Designing a minibinder against the bacterial ribosomal silencing factor RsfS

Target sequence: MQTKEKKFVTLPTVDKVKAIIGWLEEKKARDIVAYDLAGQSPFAEALVIVTAGSVRHGQSLADHMLAMCNENNYEYLRMEGYQTGQWILVDLNDIIVNVFQPETRGLFKLESLWAKAPVLHDGRGEAAGGDDDL

Starting binder sequence: MKKKNDEKMIDIAYAMLALIRRMLAKFRENPGQDGKDDPEFQKIKKKAEKLYKAVEKGNRDPKEMLKQAKDLFEEYEEFKKRR

Backbone model:
Amino acid sequence: MQTKEKKFVTLPTVDKVKAIIGWLEEKKARDIVAYDLAGQSPFAEALVIVTAGSVRHGQSLADHMLAMCNENNYEYLRMEGYQTGQWILVDLNDIIVNVFQPETRGLFKLESLWAKAPVLHDGRGEAAGGDDDL
Amino acid sequence: MKKKNDEKMIDIAYAMLALIRRMLAKFRENPGQDGKDDPEFQKIKKKAEKLYKAVEKGNRDPKEMLKQAKDLFEEYEEFKKRR
Repeated sequence: MQTKEKKFVTLPTVDKVKAIIGWLEEKKARDIVAYDLAGQSPFAEALVIVTAGSVRHGQSLADHMLAMCNENNYEYLRMEGYQTGQWILVDLNDIIVNVFQPETRGLFKLESLWAKAPVLHDGRGEAAGGDDDL
Repeated sequence: MKKKNDEKMIDIAYAMLALIRRMLAKFRENPGQDGKDDPEFQKIKKKAEKLYKAVEKGNRDPKEMLKQAKDLFEEYEEFKKRR
């Protein structure tokens, strides 16, 4: 039986980050920040950090992101922390997405690990996507 | 009350371990290096294993764990640049 090859999308990492941010915004993720790690660290090409309003919300963000990755042929390697939802890490190979509860995000300040990295996106302080129904 | 905090810290520690394990795995993708007897690589690996055990036990302050993880990432990146 031959091993089947799986084809993954060949988009630049920056374009994949933009899509991931959009998928997170669709599910009302808060305080989305993304860093460009290319040339900064072999660890990843990009780091995405987001806040969820509850454990269930964080799990929903992770589920949606995985569904969209599968639909668009993004590479997915592993996920950690899903069950208790305090810090869910989603490893998409070139992109690491981190979904935090607010208290946990404030405690670890993962952003400080790459304080010198270029910022791809900074959505902190923005309300969840808003239609102004007048 | 204390037991629920320990469970949260342990779960946070597993996310930290995922970051560290990815860092170590990416180092092994350098096939021109023989890390078997490299004392700098062994030192970094030993620190990562010690951090993993400390996190698994749940006896350490999470802020200190993050600081140690940051220091380890920096140490690894400097080592990688020299190789």

All structures and effects on binding described here came from computational prediction, with no laboratory measurement.

The M23R, F73W mutant was compared with the starting binder, the current lead, and its predicted binding was worse. M23 in the binder's helix 1 had grazed target F43, while F73 in helix 3 had rested on target L113 and W114. The added charge or bulk may have fitted poorly, but no reliable complex emerged to show which.

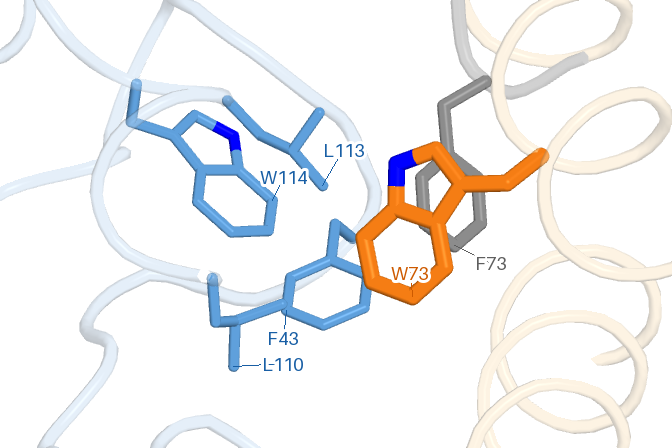
F73W near target F43, L113 and W114, with the old side chain gray, the new one orange and target residues blue. In every panel, a dashed line is a polar contact in that particular model; some don't hold up in repeat predictions, and the text doesn't count them.

When L66K and F73G were introduced, modelled binding weakened. Both sat in helix 3, where L66 had leaned on target F108. Lysine put a charge at that hydrophobic contact and glycine removed a ring, either of which could explain the uncertain placement.

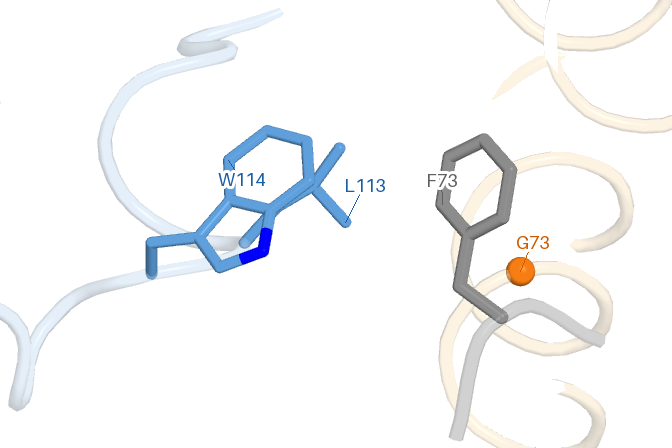
F73G overlaid on the earlier pose, beside target L113 and W114.

The predicted affinity of the K26E, F73I mutant came out behind the current lead. K26 in helix 1 had only brushed target P42, F43 and N93. Without a dependable pose, its charge reversal could not be separated from the loss of the F73 ring.

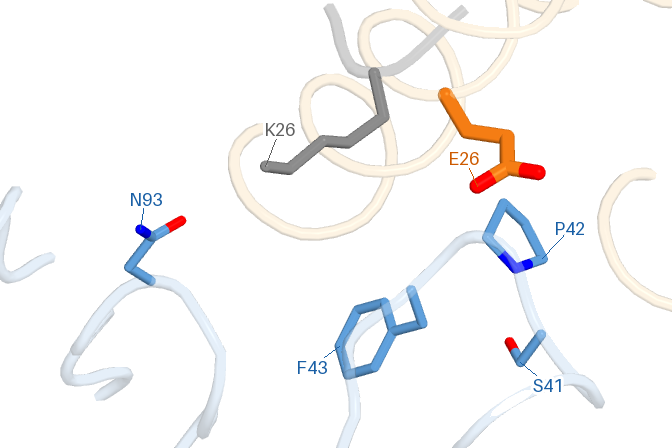
K26E beside target P42, F43 and N93.

With L19F, R22V, L66D and F73L, the binder was expected to bind worse. In helix 1, L19 had nestled against target F43, W87 and L89. R22 had formed a salt bridge with target D91 and hydrogen bonds to the backbone of F43 and N93. Valine could supply neither, though any of the mutations might have left the complex unresolved.

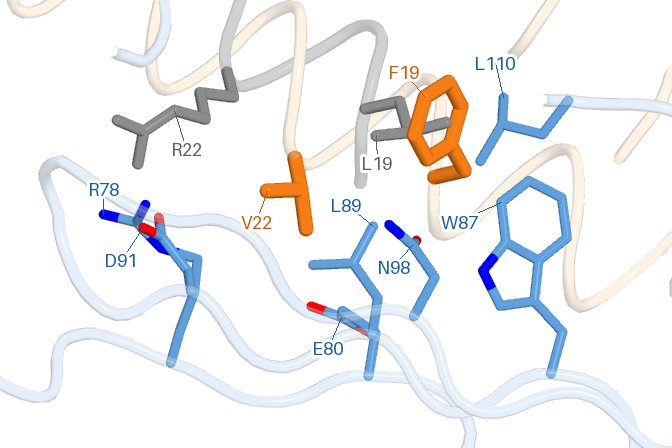
R22V and L19F overlooking target W87, L89 and D91.

The I12Y, R22F mutant was judged a weaker binder in the prediction. I12 in helix 1 had lain against target W87, T104 and F108. Tyrosine may have crowded that patch, while phenylalanine lacked the polar chemistry of R22. No convincing pose was found.

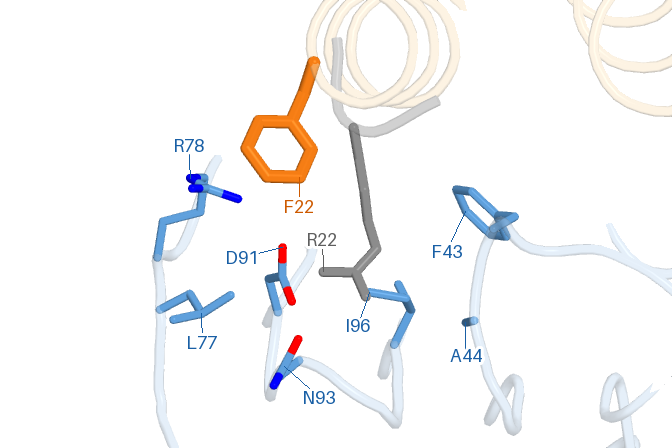
R22F overlaid on the earlier pose, near target F43, D91 and N93.

Introducing R22T, M23H, K26I and F73Y also weakened computed binding and left the placement uncertain. The first three altered the stretch of helix 1 facing target F43, and threonine was probably too short to replace the bonds made by R22.

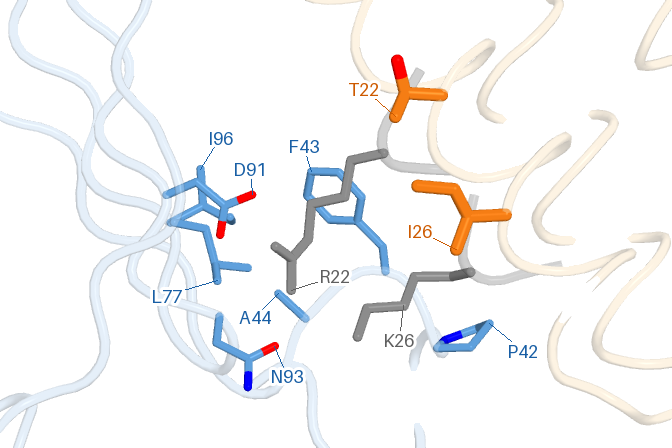
R22T and K26I overlaid on the earlier pose, near target P42, F43 and D91.

The modelled affinity of the A18P, R22N mutant fell behind, with no trustworthy pose. A18 had touched target E80 and L89, and proline there could have distorted helix 1. Every replacement of R22 had fared poorly, suggesting that the arginine mattered, although none was tested alone.

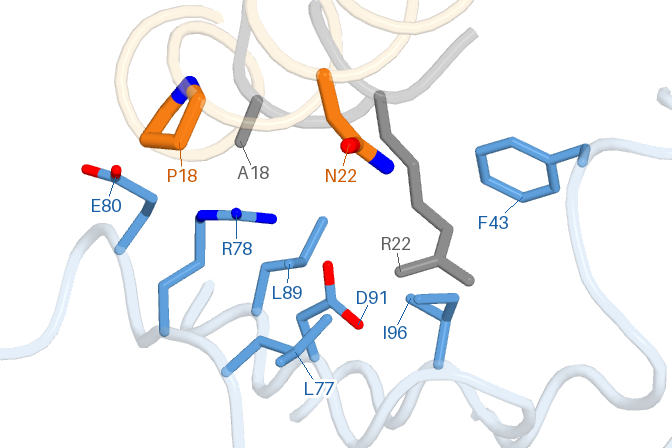
R22N and A18P overlaid on the earlier pose, near target E80, L89 and D91.

With K4Y and K8Q, the binder was predicted to bind better, and this mutant became the current lead. K4, in the loop before helix 1, had made no steady contact. Tyrosine lay against target Q86 and L107 and hydrogen-bonded to T104, while Q8 in helix 1 kept the contact with target Q86 and added T84. Some contacts elsewhere shifted, including binder K70 meeting target F108. The extended interface plausibly explained the pair's gain.

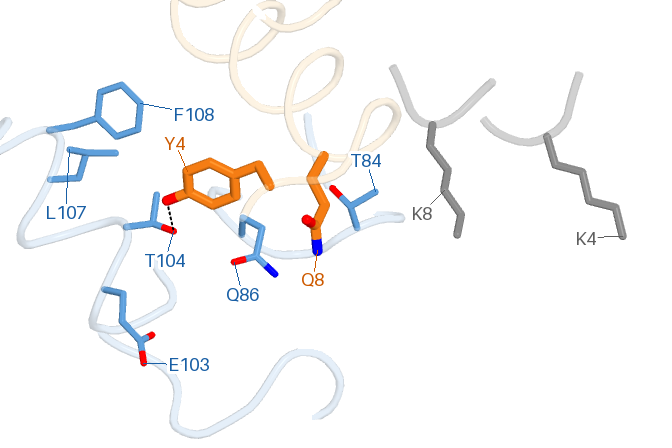
K4Y and K8Q near target T84, Q86, T104 and L107, with the old binder overlaid on the new pose.

The Y4E, Q8D mutant was judged far worse in predicted binding and had no reliable pose. The ring against target L107 was gone, and two acidic groups near target E103 may have added repulsion.

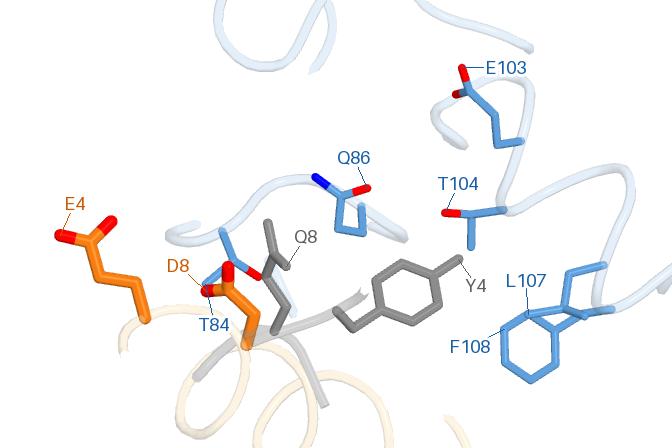
Y4E and Q8D overlaid on the earlier pose, near target Q86, E103 and L107.

When D11Y, L19I, F73P and K80M were introduced, modelled binding weakened sharply and the placement became unclear. D11 in helix 1 had hydrogen-bonded to target T84, including its backbone, an arrangement tyrosine was unlikely to preserve. Isoleucine also reshaped the hydrophobic contact at 19, and proline risked bending helix 3. K80, further along that helix, had only skimmed target W114.

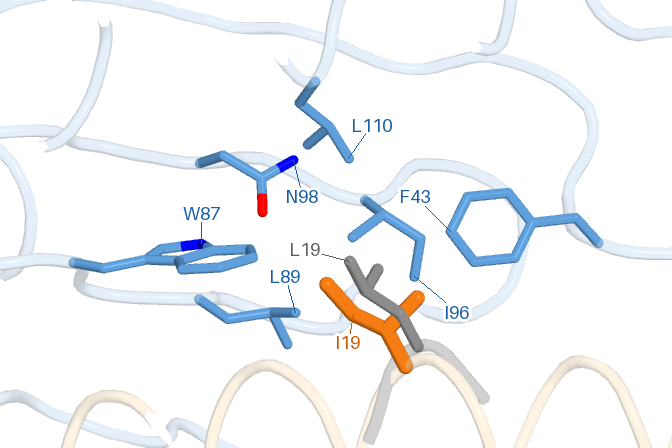
L19I overlaid on the earlier pose, near target F43, W87 and L89.

The predicted affinity of the E7Q, A18E, F27L, E77M mutant came out about even, so the current lead stayed. E18 gained a salt bridge with target R78 but approached the acidic E80 and D91, perhaps cancelling the benefit. Q7 in helix 1 settled against target T84, and position 77 in helix 3 traded target L113 for W114. Loop position 27 made no steady contact either way.

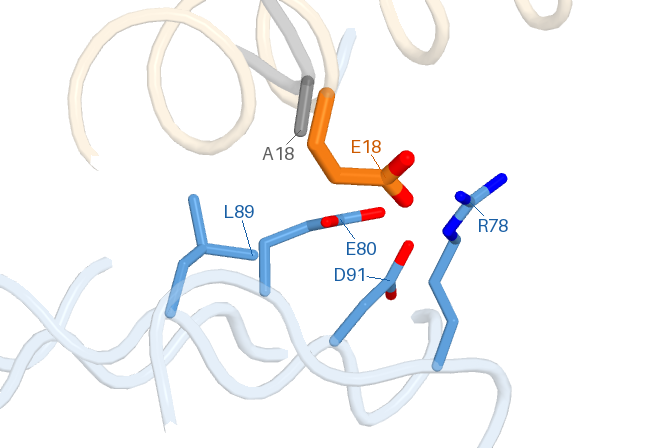
A18E among target R78, E80, L89 and D91.

With K26R and F73P, the binder was expected to bind about equally well, and neither was kept. R26 held target P42 and F43 and added a hydrogen bond to the N93 backbone. P73 kept target L113 but lost L110. The ring at 73 thus appeared dispensable here, making proline alone an unlikely cause of the earlier large drop.

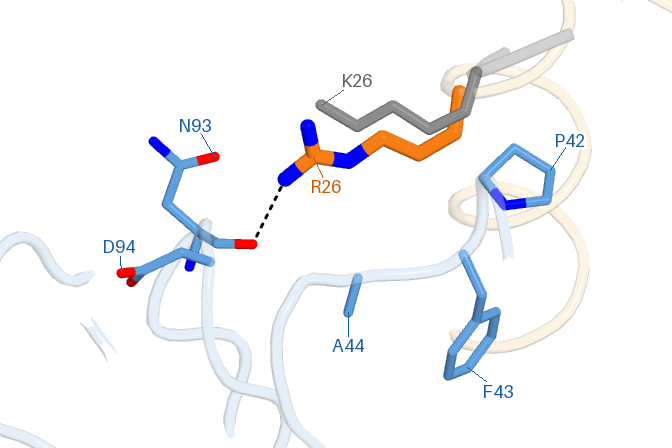
K26R beside target P42, F43 and N93.

The Q8L, D11T mutant was judged much weaker in the prediction, with no dependable pose. Both original residues had met target T84. Leucine had no polar group to offer that loop, and threonine probably could not reproduce the hydrogen bonds of aspartate.

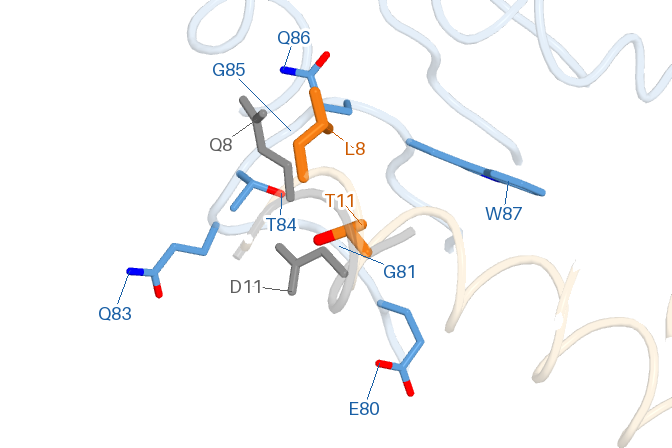
D11T and Q8L overlaid on the earlier pose, near target G81, T84 and Q86.

Introducing D11L and K70R greatly weakened computed binding and left the complex unresolved. Arginine kept a long, positive side chain at 70, the helix 3 position facing target F108. Leucine, however, could not hydrogen-bond to target T84 through its side chain, making it the likelier cause.

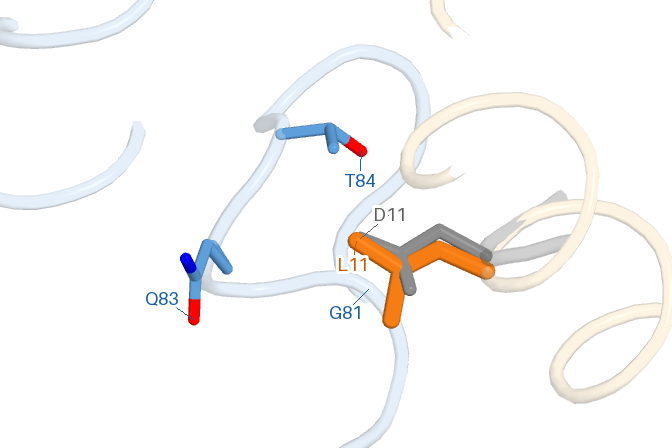
D11L overlaid on the earlier pose, beside target G81, Q83 and T84.

The modelled affinity of the A15V, L66A mutant came out roughly level, and it was set aside. A15 in helix 1 had touched only target W87, whereas valine also reached E80 and L89. Binder A18 lost target L89 and position 66 lost F108, so gains and losses may have balanced.

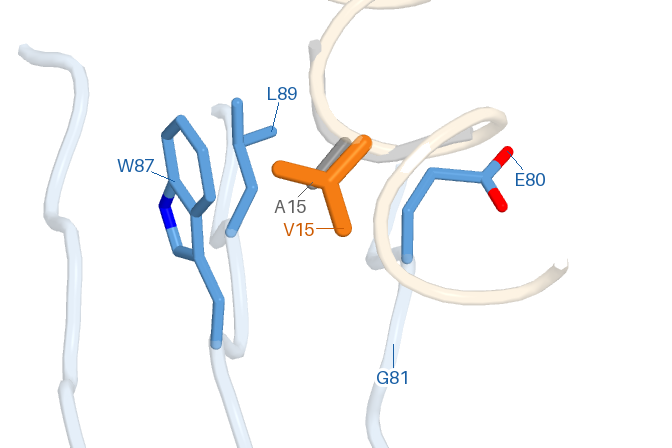
A15V against target E80, W87 and L89.

With D11E and E77Q, the binder was predicted to bind about as well, and the current lead stood. Glutamate preserved the hydrogen bonds to target T84 and also touched Q83, while Q77 lost target L113. Set beside the tyrosine, threonine and leucine mutants, this suggested that position 11 needed a carboxylate but tolerated extra length.

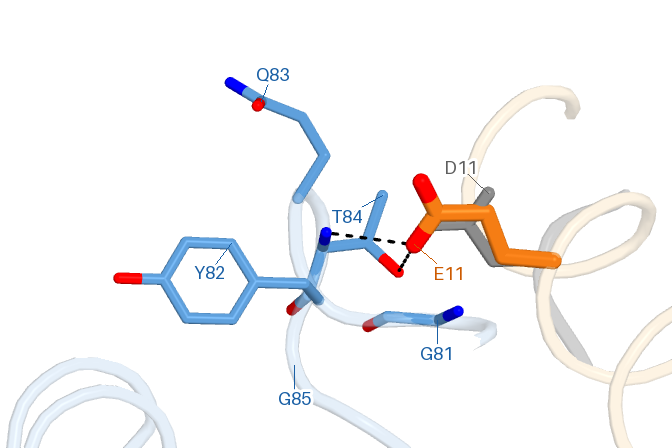
D11E beside target G81, Q83 and T84.

The A15T, K26R, N30R, K53D mutant was judged better in predicted binding and became the current lead. Like valine, T15 reached target E80, W87 and L89, but it also hydrogen-bonded to the W87 backbone. R26 added a hydrogen bond to target N93. Neither R30, in a loop, nor D53, in helix 2, made steady contact. Positions 15 and 26 offered the simplest explanation, though neither was isolated.

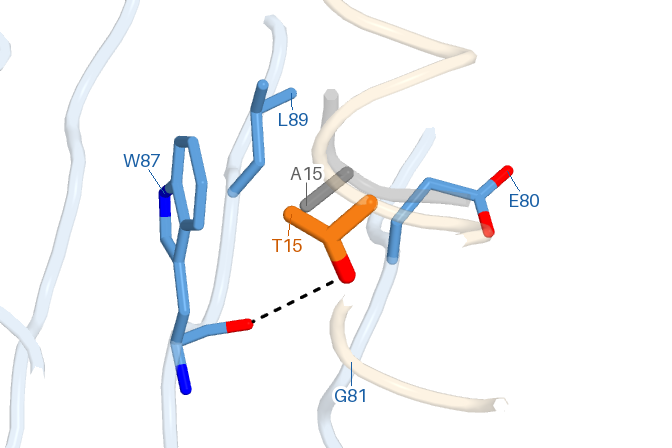
A15T against target E80, W87 and L89.

When Y4F and M16L were introduced, modelled binding was essentially unchanged, and they were not retained. F4 kept target Q86 and L107 without the hydrogen bond to T104, hinting that the ring mattered more than the hydroxyl. In helix 1, L16 kept target W87 but lost F108.

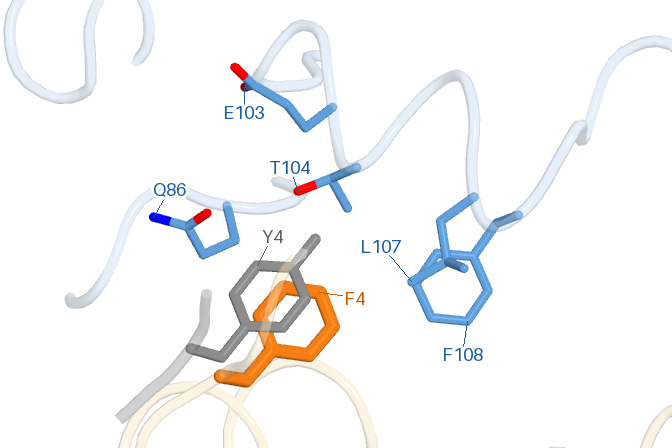
Y4F near target Q86, T104 and L107.

The predicted affinity of the I12M, K70I mutant came out ahead, and both mutations were kept. Position 12 still touched target Q86 and F108, position 70 still touched F108, and binder T15 lost its hydrogen bond to target W87. The contacts therefore did not explain the gain, although flexible methionine and uncharged isoleucine may have suited the F108 ring better.

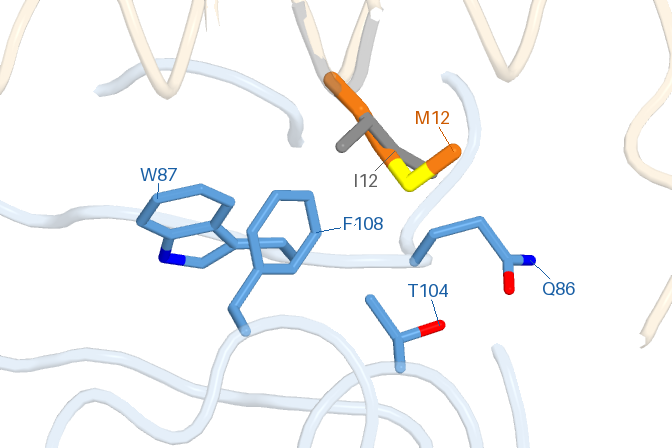
I12M near target Q86, W87 and F108.

This was the best design overall, predicted to bind far better than the start and with a confidently modelled interface. It carried K4Y, K8Q, I12M, A15T, K26R, N30R, K53D and K70I.

Final binder sequence: MKKYNDEQMIDMAYTMLALIRRMLARFRERPGQDGKDDPEFQKIKKKAEKLYDAVEKGNRDPKEMLKQAIDLFEEYEEFKKRR

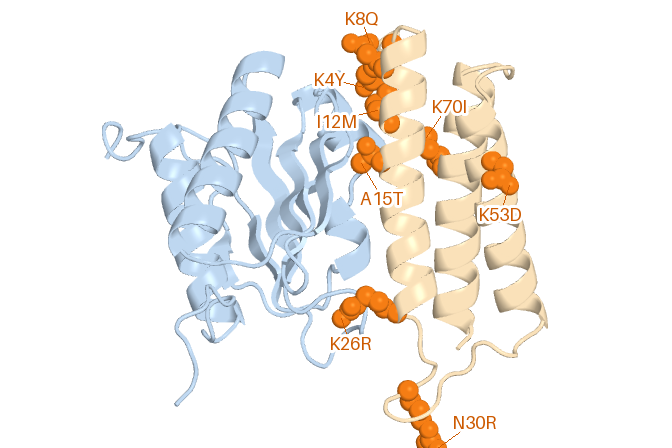
The whole final complex, with the target pale blue, the binder pale orange and side chains that differ from the start as orange spheres.

The predictions favored a binder whose helix 1 laid hydrophobic side chains across target F43, W87, L89 and F108, using M12, M16, L19 and M23, with a small residue such as threonine at 15. Polar anchors flanked this patch: aspartate or glutamate at 11 for target T84, and arginine at 22 for target D91 and the nearby backbone. An aromatic ring at 4, glutamine at 8 and arginine at 26 extended the interface. Helix 3 contributed isoleucine at 70 against target F108, while 66, 73 and 77 tolerated some substitutions.

The predictions disfavored losing the carboxylate at 11, replacing R22, and placing acidic residues at both 4 and 8. Because mutations always came in groups, these preferences remain inferences from recurring patterns.